A minibinder against pyrroloquinoline quinone biosynthesis protein D

The starting design was a 63-residue minibinder that laid its second and third helices across the strands and loops of its target, pyrroloquinoline quinone biosynthesis protein D from Rhodospirillales. Every structure and binding effect described here was predicted by computation, not measured.

Target sequence: MARSAVSDTSQPRLADHVKLRFDAIRKRWVVMAPERMLLPDEVAVDVLKCCDGATPLATIIDRLATDYQAPVEVVGPDVVALLQDLCERGFVTT

Starting design: NNRVKFKTVEEIIAYFVEVYGIDEETVRRNVEVFLGFYGIKPDDVSDDMFDFLREYIEDVLVN

Co-folded model of the target and the binder:
């Protein structure tokens, strides 16, 4: 079965019962889900902070490309691949 | 709502079972996920980590 496609108009959000929480003791972000916890890297955190269910993927990519001072054609595939993986694993929905 | 202070893993498990009616094994599995993620032994959980553990269980099993 093919992976779910994320498109430029997708509006990703954290799945139900999934939270992005800041661990102030260890100074790092954690994704919290039923029976699973994930330690996201810096890029994953930046992407997840934009996943509010109302921001199109194209806009998320534009924002991150600007913040990273990098071309959208470099940033875009990485963001798409990350979101496809998180969707497949049940952390994100579109 | 004043938060209950927990001193042991068994206390926090019993709290969620008694207060919310959640299956004990379900609560225990999620507590074990949290402790394993942080590399924390059940008898060596700090007050701050009990607070964070409570938030985790509330987020994933209650809210």
């Amino acid at each position: 079965m093919a992976r779910s496609a994320v498109s430029d108009t997708s509006q990703p959000r954290l799945a139900d019962h999934v939270k992005l929480r800041f661990d102030a003791i260890r100074k790092r972000w954690v994704v919290m889900a039923p029976e699973r916890m994930l330690l996201p890297d810096e890029v994953a955190v930046d992407v997840l902070k934009c996943c509010d269910g109302a921001t199109p993927l194209a806009t998320i990519i534009d924002r991150l490309a600007t913040d990273y001072q990098a071309p959208v054609e470099v940033v875009g595939p990485d963001v798409v691949a990350l979101l496809q993986d998180l969707c497949e694993r049940g952390f994100v929905t579109t | 709502n004043n938060r209950v202070k927990f001193k042991t893993v068994e206390e926090i498990i019993a709290y969620f079972v008694e207060v919310y009616g959640i299956d004990e094994e379900t609560v225990r599995r999620n507590v074990e996920v949290f402790l394993g993620f942080y590399g924390i032994k059940p008898d060596d959980v700090s007050d701050d980590m009990f607070d964070f553990l409570r938030e985790y269980i509330e987020d994933v099993l209650v809210n």

On binder helix 2, Arg29 and Asn30 held the target's Glu35, while Val33, Phe34 and Phe37 gathered around the target's Met37. On helix 3, Phe52 and Tyr56 lay against the target's Met32, and Asp59 paired with the target's Arg21. Each variant was made from the best design so far, called the parent, and compared with it.

The first swap, F37W, was disfavored by the calculation. The binder's Phe37 had covered a hydrophobic patch formed by target Val30, Met37, Leu38 and Leu39. Tryptophan gained a backbone hydrogen bond to target Arg26 but lost Leu38, and binder Val33 slipped off target Arg36. The larger ring probably fitted the patch less well.

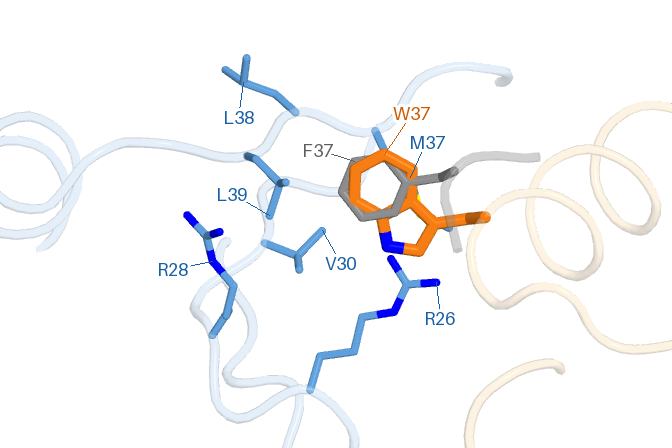
F37W among target Arg26, Val30, Met37, Leu38 and Leu39, with the old side chain gray, the new one orange and target residues blue. Throughout, dashed lines are the polar contacts of just the one model drawn; the text goes by what most predictions agree on, which may be fewer bonds.

F34I, a turn earlier on helix 2, was expected to hurt greatly. Isoleucine still touched target Met37, but binder Phe37 lost target Val30 and Leu38, and binder Tyr56 lost Met37. This suggests that the flat ring at position 34 supported the surrounding packing in a way that a branched side chain could not.

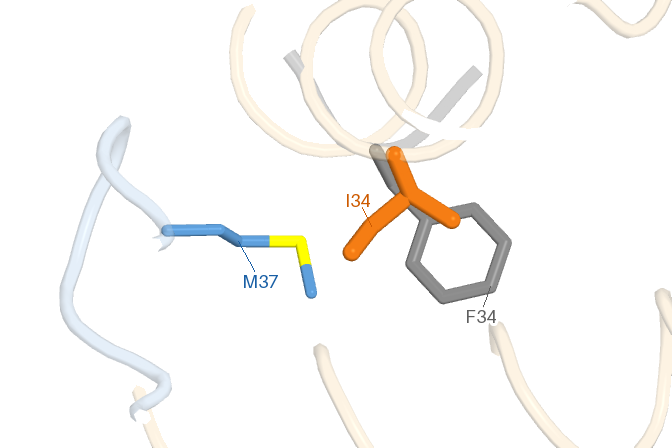
F34I beside target Met37.

The calculation favored D59E, on helix 3. Aspartate had touched target Lys19 but formed a salt bridge only with Arg21. Glutamate lay against both and formed salt bridges with both, presumably because its extra methylene carried the charge farther. This variant became the parent.

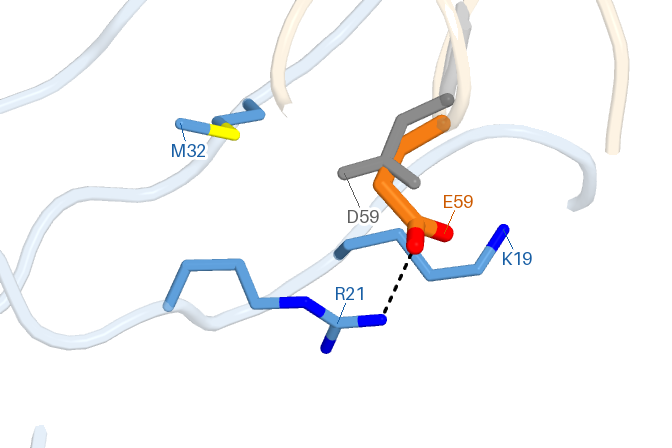
D59E with target Lys19, Arg21 and Met32.

N30D was strongly disfavored. The binder's Asn30 had hydrogen-bonded to the backbone of target Glu35, but the variant could not be placed reliably on the target, so its contacts are unknown. Aspartate lacks the amide's hydrogen-bond donor and would bring a negative charge near Glu35, either of which might explain the result.

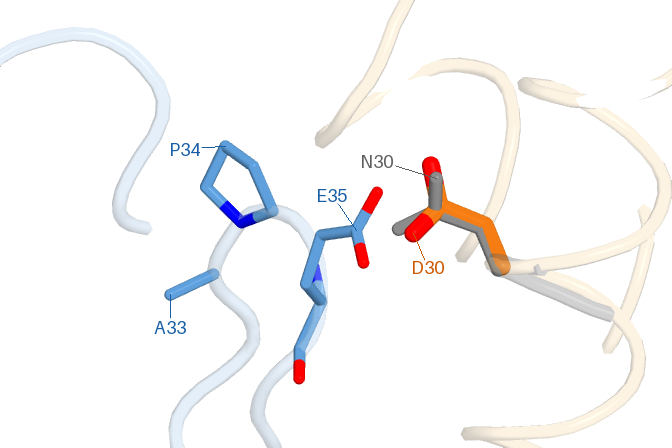
N30D laid onto the parent's pose, near target Ala33, Pro34 and Glu35.

The double swap F37P/D48S was expected to hurt badly. Proline kept target Met37 and Leu39 but gave up Val30 and Leu38, while serine on helix 3 touched target Ile25 as aspartate had. Proline offers little surface and tends to disturb helices, making it the likelier cause, although neither swap was tested alone.

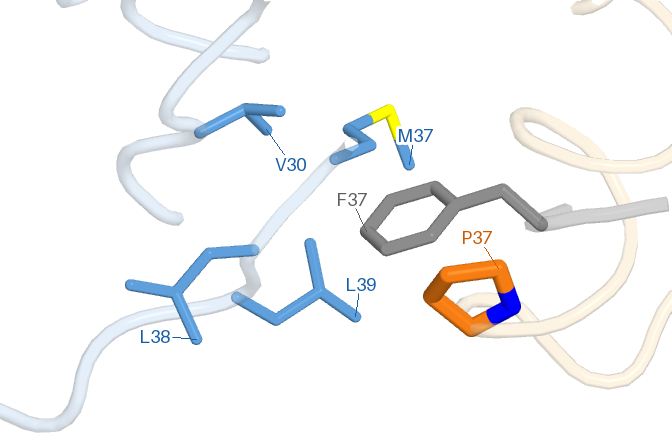
F37P with target Val30, Met37, Leu38 and Leu39.

With F34W, the calculation disfavored the variant. Tryptophan met target Met37 just as phenylalanine had, so the contacts do not explain the outcome. Since isoleucine had carried a heavier penalty, the site may prefer an aromatic ring of modest size.

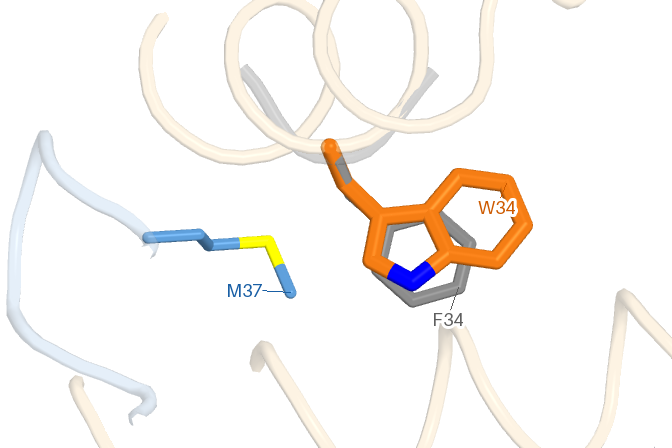
F34W beside target Met37.

N30Y/F52L, one swap on each interface helix, was heavily disfavored. Tyr30 rested on target Pro34 and Glu35 without asparagine's hydrogen bond to the backbone. Leu52 kept target Met32 but no longer reached Asp23. Either the missing bond or the lost ring could have been responsible.

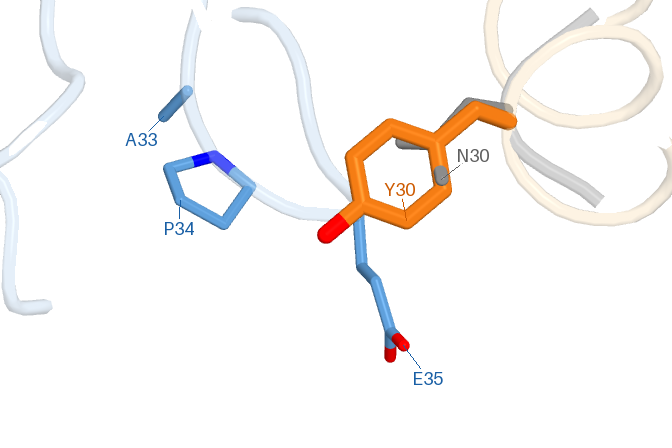
N30Y near target Ala33, Pro34 and Glu35.

V62I, at the end of helix 3, was expected to help. Neither valine nor the slightly larger isoleucine made lasting contact with the target, so the interface offers no explanation. The swap joined D59E in the parent.

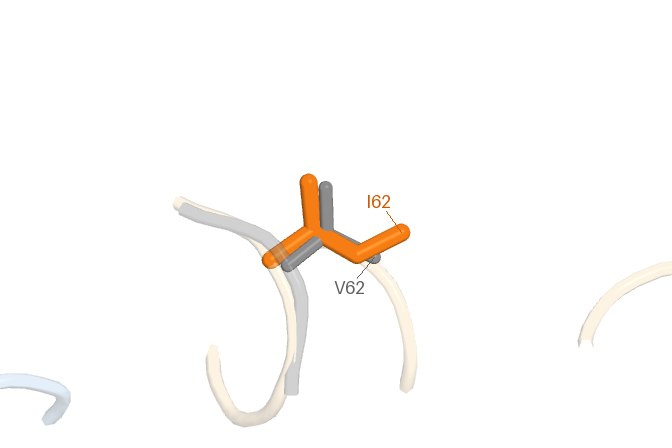
V62I, with no target residue close enough to be drawn.

Next came V33T/L61Y, which the calculation favored. Threonine, similar in shape to valine but more polar, kept the contacts with target Glu35 and Arg36. On helix 3, Leu61 had made no regular contact, whereas Tyr61 settled against target Pro34. Aromatic rings often sit well on proline, and a hydroxyl may suit the charged neighbors of position 33, but the credit cannot be divided. Both swaps were carried forward.

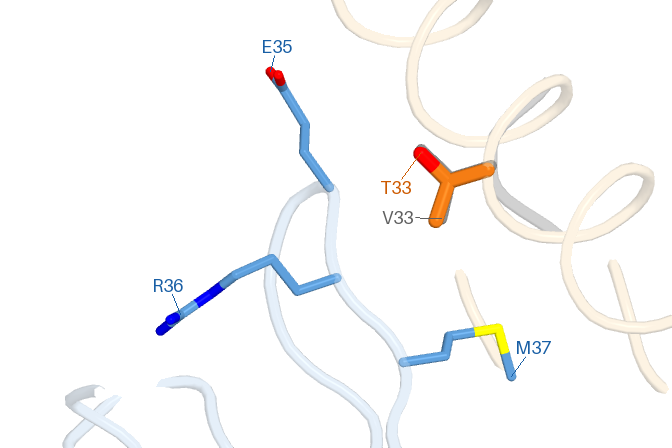
V33T with target Glu35, Arg36 and Met37.

R29E, a charge reversal on helix 2, was expected to hurt severely. Arginine's salt bridge with target Glu35 gave way to two negative charges close together, which probably repelled each other. Farther off, binder Glu59 lost its packing against target Lys19.

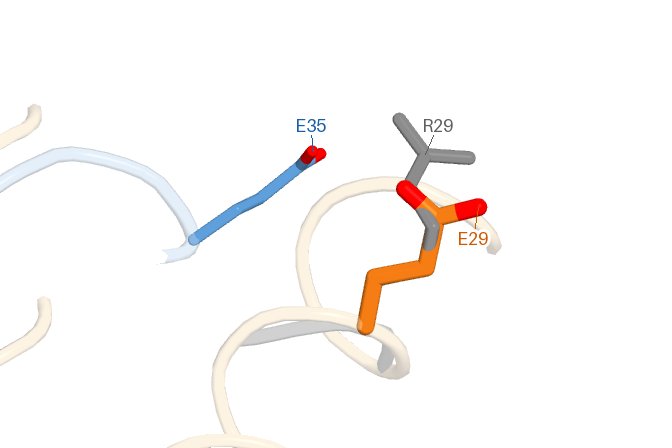
R29E beside target Glu35.

The calculation strongly disfavored N30Y/I40V. This time Tyr30 found no stable contact, and the loop residue at position 40 lost its faint touch on target Arg26. Binder Tyr61 gained a hydrogen bond to the backbone of target Glu35, but binder Met49 and Glu59 lost packing against target Arg26 and Lys19, respectively. The swaps were not separated, though the result again suggests that the small amide of Asn30 mattered.

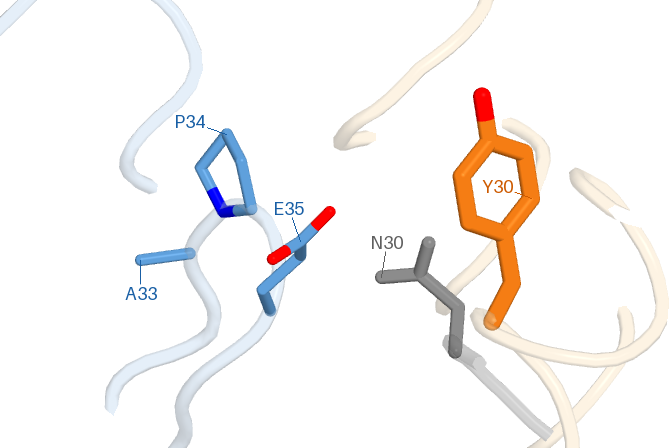
N30Y with target Ala33, Pro34 and Glu35.

V60F, on helix 3, was expected to hurt. Phenylalanine kept valine's contacts with target Met32, Ala33 and Pro34 and extended to His17 and Lys19. However, the neighboring binder Glu59 lost its salt bridge and backbone hydrogen bond to Lys19, along with its packing against target Arg21. The ring seems to have gained surface by crowding out more valuable polar contacts.

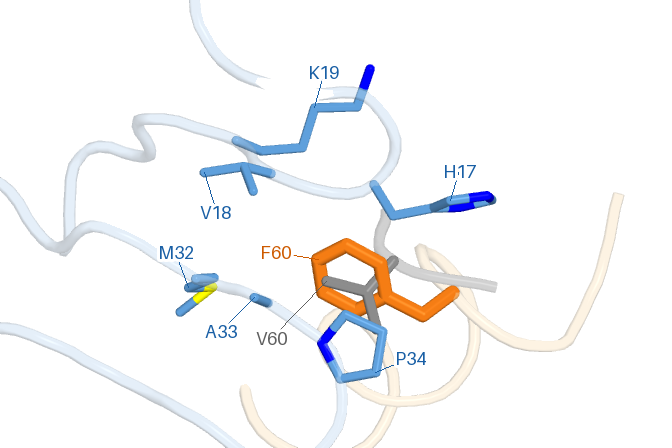
V60F among target His17, Val18, Lys19, Met32, Ala33 and Pro34.

R29Y was disfavored relative to the parent. Tyrosine still lay against target Glu35 but, being neutral, could not replace arginine's salt bridge, which was the likely cost.

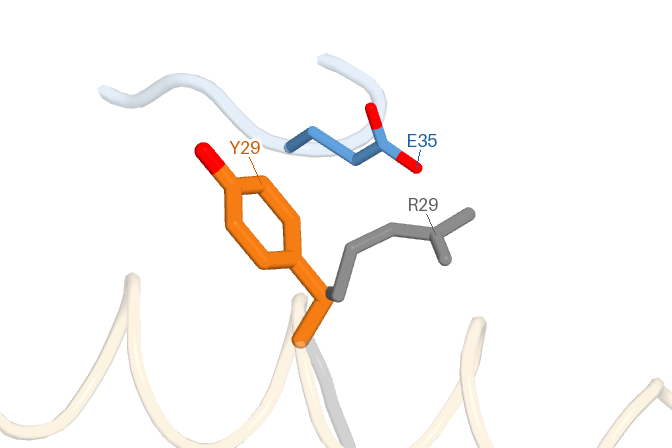
R29Y beside target Glu35.

The pair F34H/M49V was disfavored by a wide margin. In the parent, Phe34 had rested on target Met37 and Met49 on target Arg26, but the variant yielded no trustworthy placement. A polar histidine may suit the methionine poorly, and valine may be too short to reach the arginine. Both ideas remain conjecture.

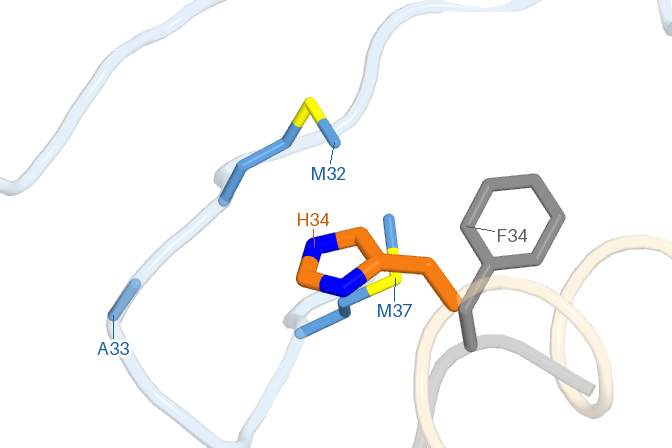
F34H with target Met32, Ala33 and Met37.

The calculation disfavored R29I. Like tyrosine, isoleucine touched target Glu35 without a salt bridge. The pattern at position 29 thus pointed to charge: positive did best, neutral worse and negative far worse.

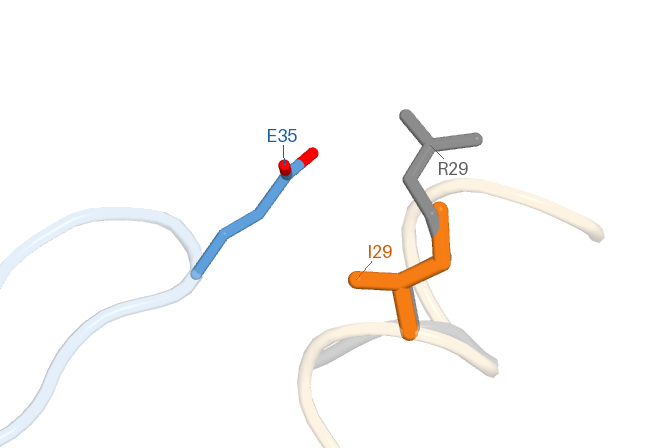
R29I beside target Glu35.

E59D, which restored the starting residue, was expected to hurt. Aspartate kept the backbone hydrogen bond to target Lys19 and the salt bridge with target Arg21, but lost the salt bridge with Lys19 and the packing against Arg21. This mirrored the earlier swap and supported the idea that reach mattered as well as charge.

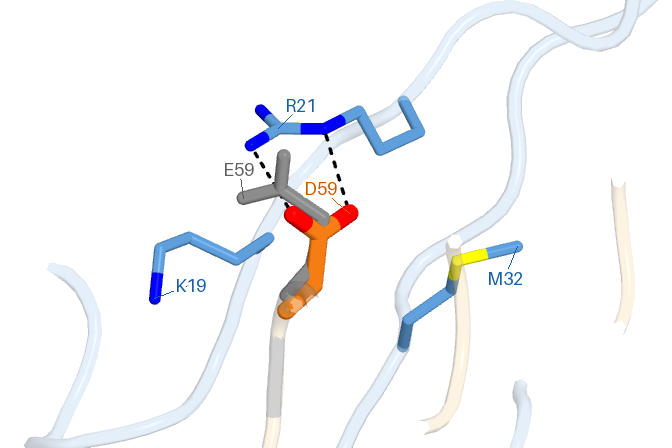
E59D with target Lys19, Arg21 and Met32.

The best design overall carried V33T/D59E/L61Y/V62I. The calculation strongly favored it over the start, and its interface was predicted with confidence.

Final design: NNRVKFKTVEEIIAYFVEVYGIDEETVRRNVETFLGFYGIKPDDVSDDMFDFLREYIEEVYIN

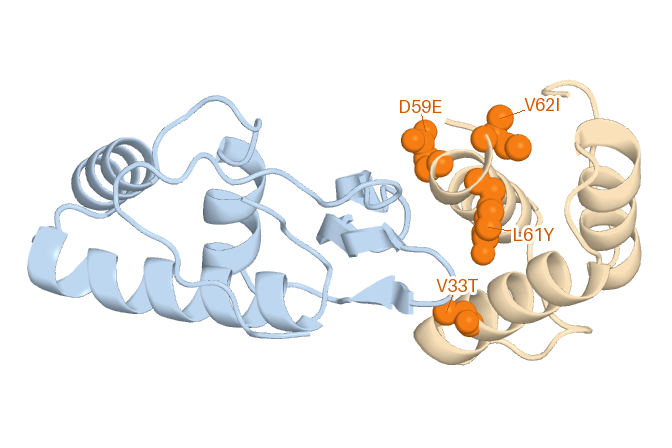
The final complex, with the target pale blue, the binder pale orange and the side chains that differ from the start as orange spheres.

Against this target, the predictions favor a hydrophobic center flanked by well-matched polar contacts. In the center, they favor phenylalanine at binder positions 34 and 37, over target Met37 and the nearby Val30, Leu38 and Leu39. Binder Phe52 and Tyr56 covered target Met32, and Tyr56 also hydrogen-bonded to the backbone of Ala33 and Glu35, though neither position was tested alone. On one flank, target Glu35 is best met by a positive Arg29 and the neutral amide of Asn30. On the other, target Lys19 and Arg21 are best met by a glutamate at 59, long enough to reach both, beside a compact Val60. Thr33 and Tyr61 are favored as a pair, and Ile62 for no visible reason.

The predictions argue against acidic side chains near target Glu35, against giving up the salt bridge at 29 or the hydrogen bond at 30, and against removing the rings at 34 and 37. They also disfavor extra bulk at 34, 37 and 60, even where a larger side chain touches more of the target.